# Fitting a nanobody to a lysine-rich surface

How can a binder grip a surface where flexible, positively charged lysines lie beside a leucine and prolines? A lysine's tip needs water or a polar partner, while its hydrocarbon stem can rest against a nonpolar side chain. This is the problem posed by a patch of strands and loops on a BadM/Rrf2 family transcriptional regulator from Desulfurellales.

Target sequence: MKKSPFDKISSPMYDLPMKFPTKVRYSLRLLIEIKNSNKPITLREVSEKTHISENYLKQLAAKLEKEKVIKGKKGPNGGYTILNPDFTLKELIDIFTGGVKLAPCMDDDYRCELMDICKARDIWSQLNKDIDKLFLSVKLKDF

Starting nanobody: EVQLVESGGGLVQAGGSLRLSCVASGIILDDELLAWYRQPPGNERDWVATIYEDDKVYADSVKGRFTVSRDNAKNTLYLQMNSLEPEDTATYYCWDYENQIWGQGTLVTVSS

Backbone model:
Amino acid sequence: MKKSPFDKISSPMYDLPMKFPTKVRYSLRLLIEIKNSNKPITLREVSEKTHISENYLKQLAAKLEKEKVIKGKKGPNGGYTILNPDFTLKELIDIFTGGVKLAPCMDDDYRCELMDICKARDIWSQLNKDIDKLFLSVKLKDF
Amino acid sequence: EVQLVESGGGLVQAGGSLRLSCVASGIILDDELLAWYRQPPGNERDWVATIYEDDKVYADSVKGRFTVSRDNAKNTLYLQMNSLEPEDTATYYCWDYENQIWGQGTLVTVSS
Repeated sequence: MKKSPFDKISSPMYDLPMKFPTKVRYSLRLLIEIKNSNKPITLREVSEKTHISENYLKQLAAKLEKEKVIKGKKGPNGGYTILNPDFTLKELIDIFTGGVKLAPCMDDDYRCELMDICKARDIWSQLNKDIDKLFLSVKLKDF
Repeated sequence: EVQLVESGGGLVQAGGSLRLSCVASGIILDDELLAWYRQPPGNERDWVATIYEDDKVYADSVKGRFTVSRDNAKNTLYLQMNSLEPEDTATYYCWDYENQIWGQGTLVTVSS
């Protein structure tokens, strides 16, 4: 029986909850491949380069095309191209999640009995704003 | 030879309007991906707008003020610029994705 690479780690950093969902991470890789291509690139070509399944890439591309970040074209010179090179990492995260929320009290529908006097909420709120600003500064043209 | 030639730049007061043209020769601009970029004095070239088939997308700084369009019969790309601001002062370039070519640029100066 072949052990996975993670079986070798007795106290792995991989147990930490500090990674973005697969949809965000794989969409970033998809956009990088499209941006770096001198010509329209097909999802088959992206799949070969990234080892992400073509069907999964189709789901990601459909969402990004709806948001007018990319455009797919059929035909002999078809494939995907970038429409919006100013698209940001913040926008990418928002499309596939509800945004970065550092604590439950960052959610709009969260209710806590200490909400009005909670100093921890103020700290999380400020940190959340700073992280959002950081992600806004990363544009597709810079990937 | 394939060329893109911009025209329509000039001096205009804030609040004014200009229409830039980009005429292509040696290629047909049919439904190709075309874009406008601008380079403010002393700065890098910034994206302004893209047109591809029926889709038009704009940089946040120009949304609602600028409109990209094309006239395939005249083989020409346009940028209609309204409500111009001094920050719009730049050399404006058209770009053709398929051939990876730029025009020579046309200077737009917006005075207060």

All structures and binding outcomes here are computed rather than measured. Numbering is sequential along each chain, not by an antibody scheme. Every swap is in the nanobody, and each variant is built from the best design so far, the parent sequence.

## CDR2 and the lysine cluster

What do D55Y and V57H do? In the binder's CDR2 loop, Asp55 forms salt bridges with target Lys68 and Lys71, while Val57 rests against target Lys68 and Leu83. The variant scores far below the parent sequence. It has no reliable docked position, perhaps because bulky rings replace compact side chains and a negative charge disappears.

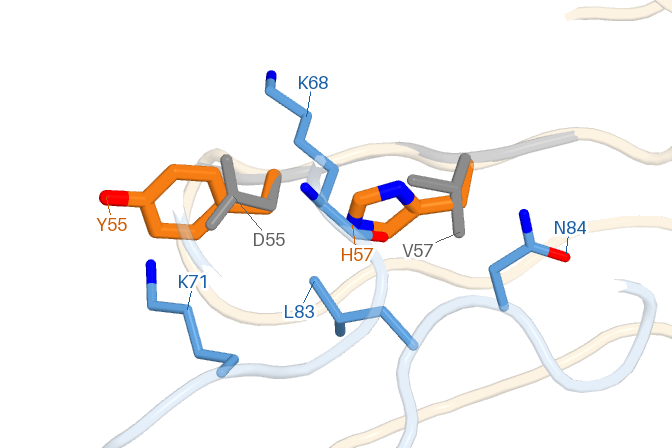
D55Y and V57H overlaid on the earlier pose, with old side chains gray, new ones orange, and target Lys68, Lys71, Leu83 and Asn84 blue. Each close-up shows one of several predicted models, with close polar atoms joined by dashes; the description keeps to bonds found in a majority of the models.

How do E53H, D55S and Y97H fare? Both acids pair with target Lys71, and Tyr97 in CDR3 covers target Asn38, Lys39, Pro40 and Thr81. The predicted loss is large. Placement becomes uncertain, plausibly because the lysines lose their acidic partners.

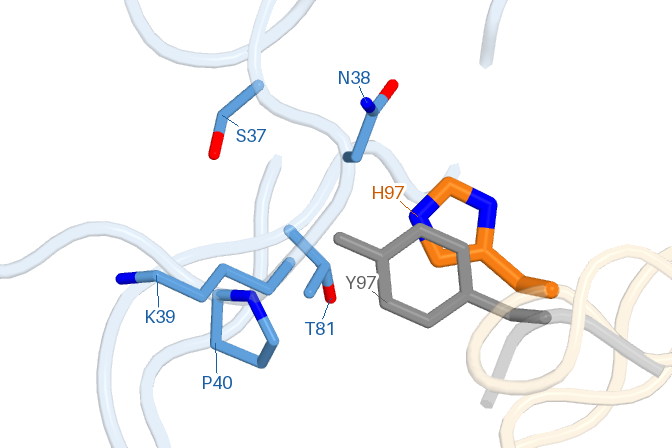
Y97H overlaid on the earlier pose, beside target Asn38, Lys39 and Pro40.

What about Y52M and Y97L? Tyr52 lies against target Lys71, Lys73 and Leu83, and Tyr97 hydrogen-bonds to the target's Lys39 backbone. Predicted affinity decreases sharply. No dependable complex emerges, and losing both rings at once may cost too much contact surface.

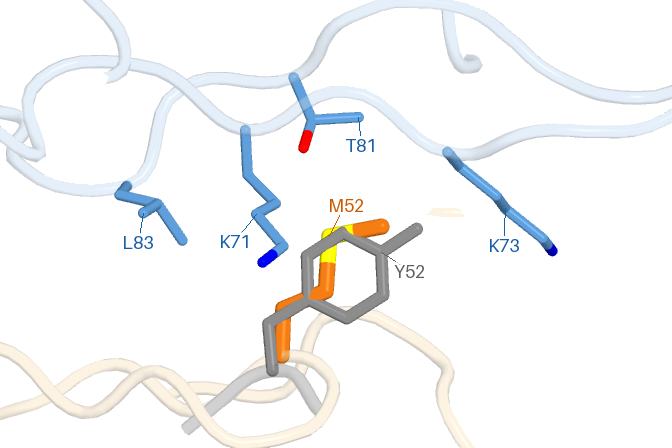
Y52M beside target Lys71, Lys73 and Leu83.

What follows from L29S, at a position with no steady contact, and Y52F, which removes that tyrosine's hydroxyl? This variant is predicted to bind better and becomes the parent sequence. Phe52 keeps the same neighbors, and binder Asp31 now reaches target Lys73. Ser29 may let CDR1 settle closer, but neither swap is tested alone.

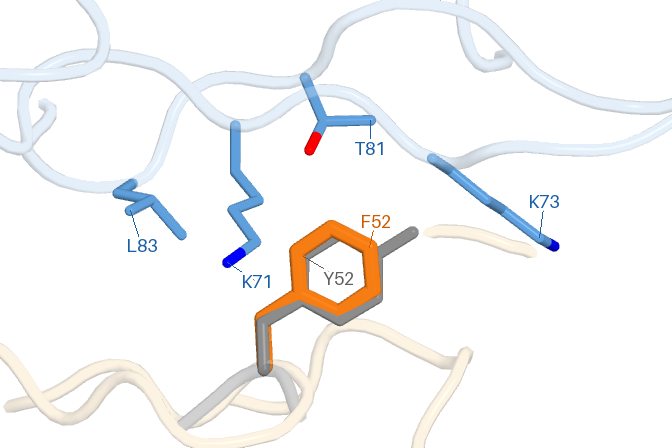
Y52F among target Lys71, Lys73, Thr81 and Leu83.

How does the lysine cluster respond to E53D and D55T, which shorten one partner of target Lys71 and neutralize the other? The result is far inferior by the score. Asp53 makes no steady contact, and Thr55 only grazes target Lys71 and Leu83. An acid apparently needs reach as well as charge.

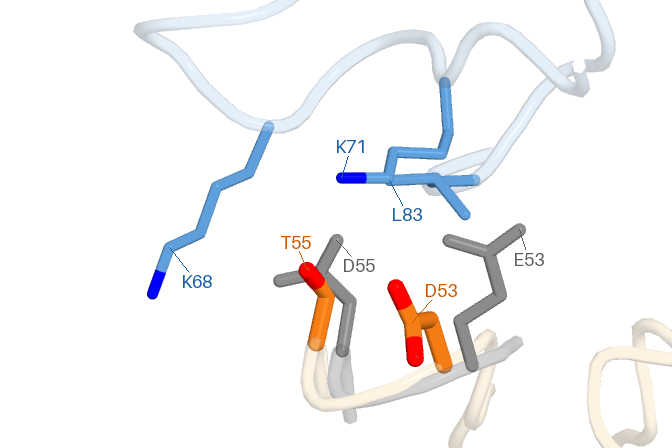
D55T and E53D near target Lys68, Lys71 and Leu83.

## Target Leu83 and the surrounding rim

What happens with T50I and Q100N? Thr50 touches target Leu83 and hydrogen-bonds to its backbone, while Gln100 brushes target Asn38. The variant is predicted to bind much worse. Its position is unresolved, possibly because isoleucine lacks the hydroxyl for that hydrogen bond.

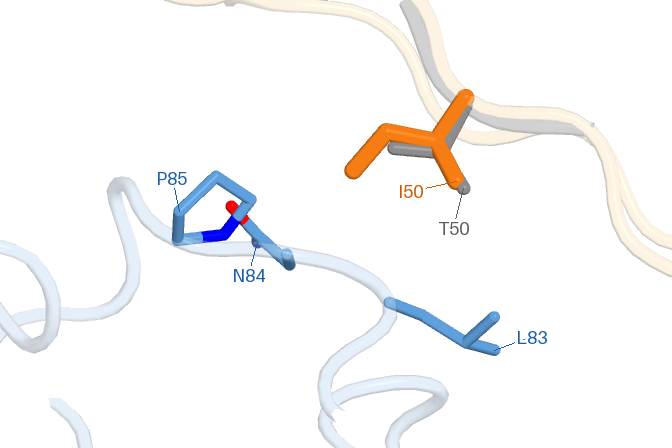
T50I overlaid on the earlier pose, by target Leu83, Asn84 and Pro85.

Where do D31T and D55Y lead, given that Asp31 makes a backbone hydrogen bond with target Lys73 and Asp55 bridges target Lys68 and Lys71? Predicted affinity decreases. Thr31 hardly reaches its lysine, while Tyr55 lies against the other two. Contact with a ring seems a poor substitute for charge pairing.

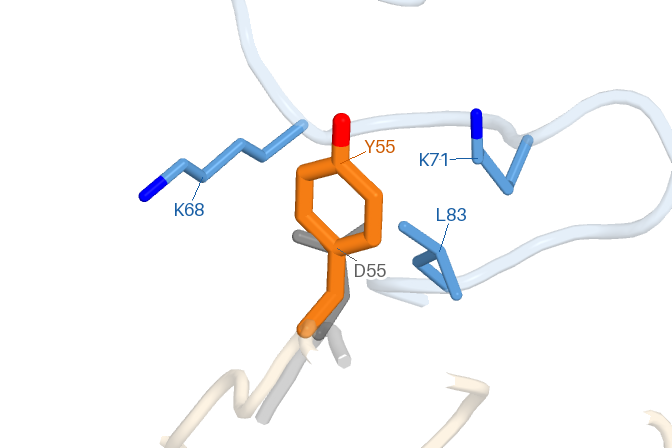
D55Y beside target Lys68, Lys71 and Leu83.

What comes of L33V and Q100Y? Leu33 lightly touches target Thr81, Ile82 and Leu83, as Gln100 does target Asn38. A large predicted loss follows. The complex cannot be modelled reliably, and such faint original contacts do not explain why.

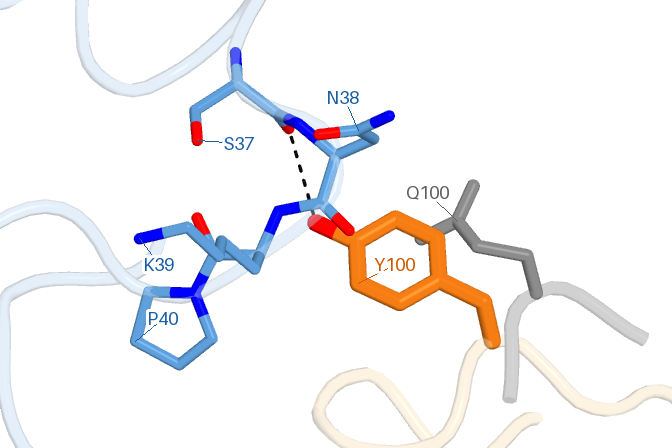
Q100Y near target Ser37, Asn38, Lys39 and Pro40.

How do E32I, F52L and Y97K combine? Glu32 has no steady contact, Phe52 sits by target Leu83, and Tyr97 covers the target's loop from Ser37 to Pro40. The variant scores about level with the parent sequence, which is retained. Leu52 keeps the ring's neighbors, suggesting that aromaticity is optional there. Lys97 retains only a hydrogen bond to the target's Ser37 backbone. Binder Glu53 gains packing against target Lys71, while binder Asp31 loses its packing against target Lys73.

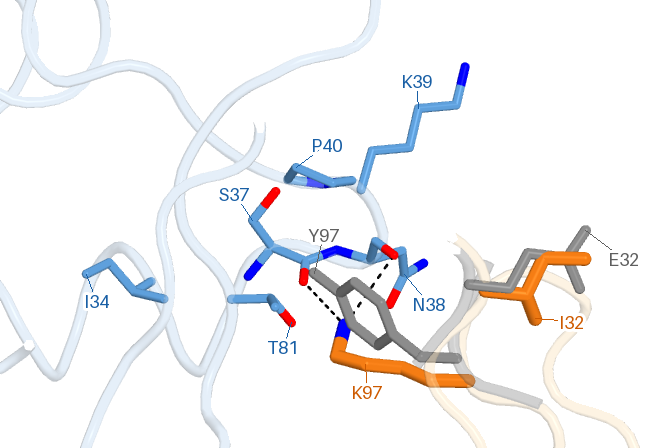
Y97K and E32I, with target Ser37, Asn38, Lys39 and Pro40.

What if D31E, F52A and D55N together alter the partners of target Lys68, Lys71, Lys73 and Leu83? The variant scores far below the parent sequence. No trustworthy arrangement appears; alanine probably leaves a gap, and asparagine cannot form salt bridges.

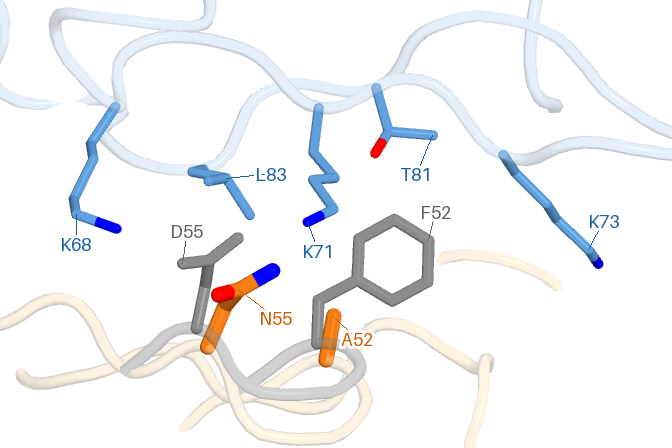
F52A and D55N overlaid on the earlier pose, with target Lys68, Lys71, Lys73 and Leu83.

What is the effect of L33M and F52Q, where Leu33 skims target Leu83 and Phe52 presses against it? Predicted affinity falls steeply. The docking is uncertain, and a polar amide may suit the leucine and lysine stems poorly, though Met33 could also contribute.

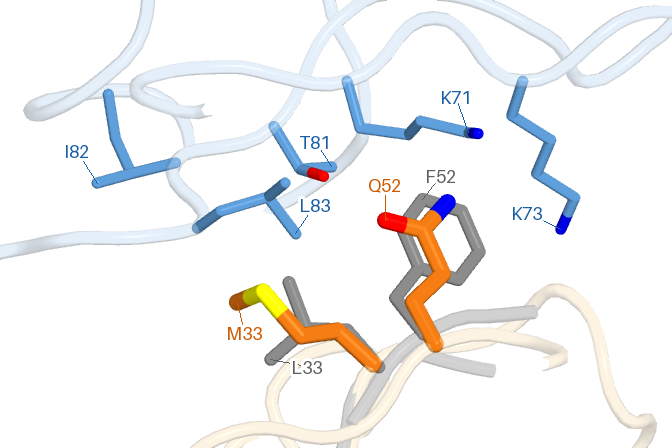
F52Q and L33M overlaid on the earlier pose, near target Lys71, Lys73 and Leu83.

What changes when F52Y restores the hydroxyl near target Leu83 and A59P replaces an alanine that grazes target Asp86? Predicted binding is essentially unchanged, and neither swap is kept. Tyr52 and Pro59 keep their predecessors' contacts, though binder Val57 loses target Lys68. The hydroxyl therefore seems to matter little.

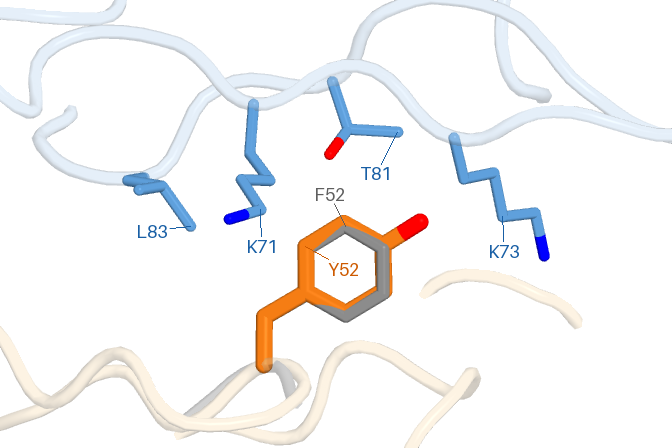
F52Y beside target Lys71, Lys73 and Leu83.

And F52L with D55G, at two positions that both contact target Lys71 and Leu83? This pair is far inferior by the score, with no dependable placement. Since Leu52 is tolerated in an earlier variant, losing the Asp55 salt bridges is the likelier cause.

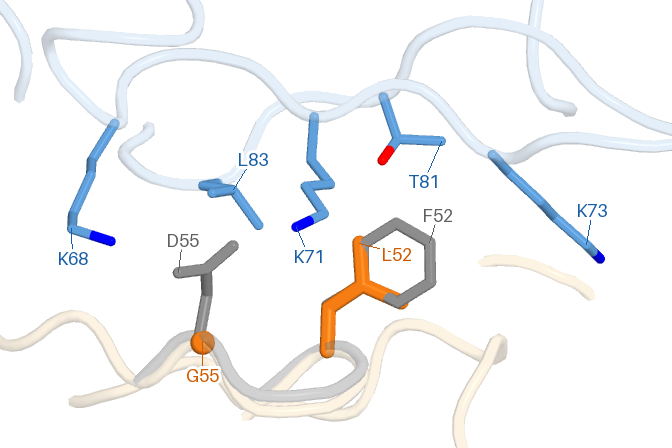
F52L and D55G overlaid on the earlier pose, by target Lys68, Lys71 and Leu83.

## The target's Asn38 loop and neighboring strands

How do L33G, E53Q and Y97F play out? Leu33 skims target Thr81 through Leu83, Glu53 pairs with target Lys71, and Tyr97 hydrogen-bonds to the target backbone at Ser37 and Lys39. The variant is predicted to bind worse. Gln53 still hydrogen-bonds to the lysine, but Gly33 loses contact, Phe97 only brushes target Thr81 and Ile82, and binder Asp31 stops resting against target Lys73. Removing the leucine may deprive nearby loops of support.

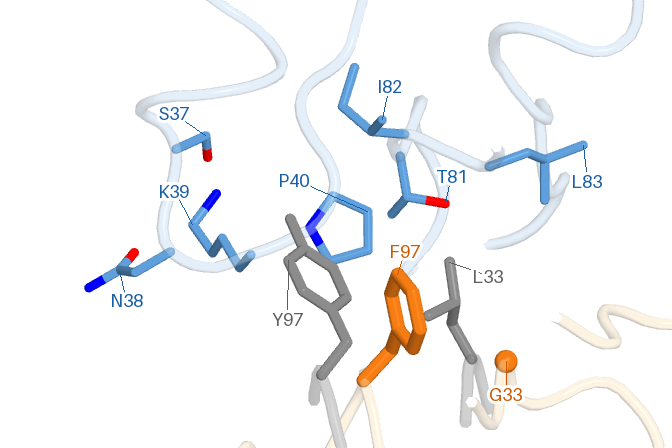
Y97F and L33G, with target Asn38, Pro40, Thr81 and Ile82.

What do T50Y and V57Y bring, replacing two small residues that touch target Leu83? They produce a large predicted loss. The binder finds no reliable position, plausibly because the rings crowd the interface and threonine's hydrogen bond is gone.

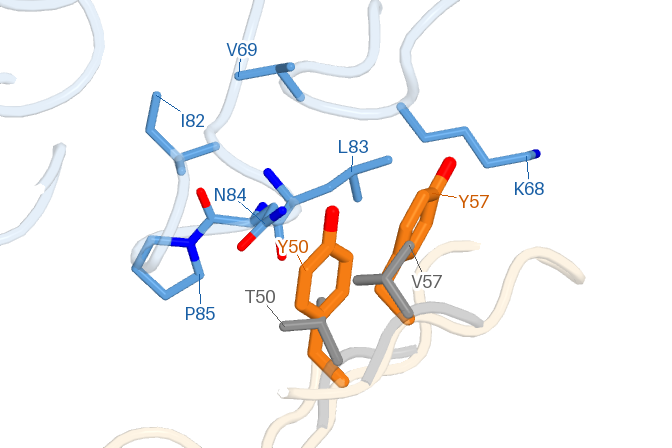
T50Y and V57Y overlaid on the earlier pose, near target Lys68, Leu83 and Asn84.

What happens when D54E lengthens an acid with no steady contact and Y97F removes the hydroxyl beside the target's Asn38 loop? Predicted affinity increases, and both swaps enter the parent sequence. Glu54 still lacks a steady partner. Phe97 loses the hydrogen bonds but stays against target Asn38, Lys39, Pro40 and Thr81. The ring alone seems sufficient in this setting, although the contacts do not explain the gain.

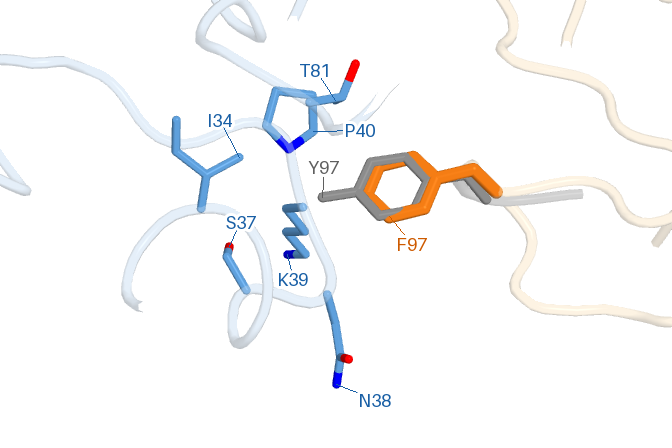
Y97F beside target Asn38, Lys39, Pro40 and Thr81.

What about E53Q, K56E and N99R, where only Glu53 has a steady contact, its salt bridge to target Lys71? The variant scores above the parent sequence, and all three swaps are kept. Gln53 merely grazes target Lys71, Gly72 and Lys73, and Glu56 and Arg99 make no steady contact. In this model, however, binder Glu54 pairs with target Lys71, and binder Glu98 with target Lys73. Glu54 may be taking over from Glu53, and K56E may ease repulsion from the lysines, but no single swap can be credited.

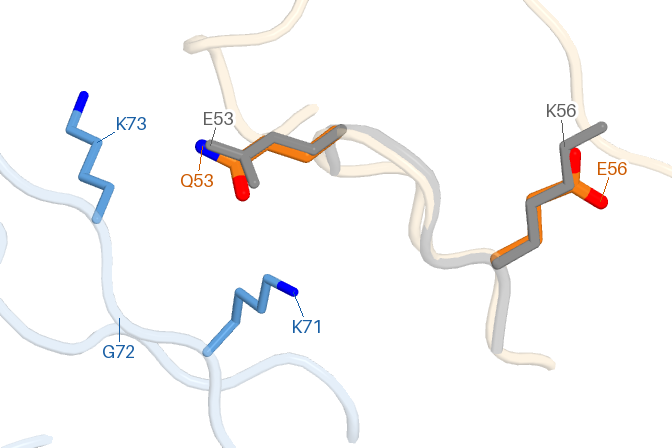
E53Q and K56E, with target Lys71, Gly72 and Lys73.

## The whole interface

That variant is the best overall and is predicted to bind far better than the starting nanobody, with a confidently modelled interface. It carries L29S, Y52F, E53Q, D54E, K56E, Y97F and N99R.

Final sequence: EVQLVESGGGLVQAGGSLRLSCVASGIISDDELLAWYRQPPGNERDWVATIFQEDEVYADSVKGRFTVSRDNAKNTLYLQMNSLEPEDTATYYCWDFERQIWGQGTLVTVSS

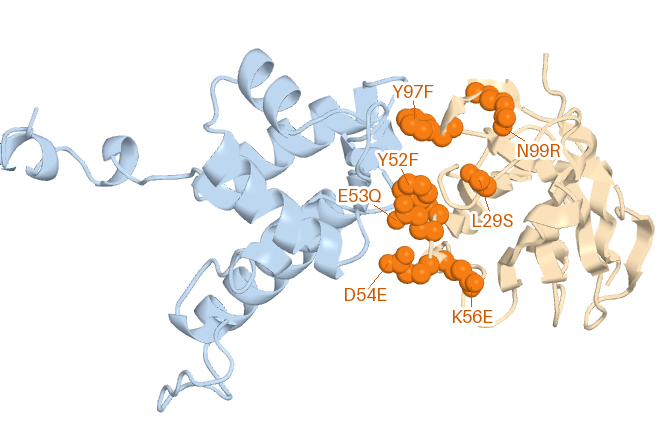
The final complex, with the target pale blue, the binder pale orange and side chains that differ from the start as orange spheres.

The predictions favor acids that reach the target's lysines, arranged around nonpolar contact with target Leu83. Asp55 is the clearest case: it bridges target Lys68 and Lys71, and every variant replacing it scores lower, though always alongside other swaps. A glutamate at binder position 53 or 54 gives Lys71 a second partner, while binder Asp31 and Glu98 engage target Lys73.

The models also favor a sizable hydrophobic side chain at binder position 52, compact Thr50 and Val57 beside target Leu83, and Phe97 against the target's Asn38 loop. Framework Trp47, never varied, covers target Asn84, Pro85 and Asp86. The predictions argue against neutralizing Asp55, enlarging Thr50 or Val57, placing a tiny or strongly polar residue at 52, and assuming that lightly touching residues such as Leu33 and Gln100 are free to change.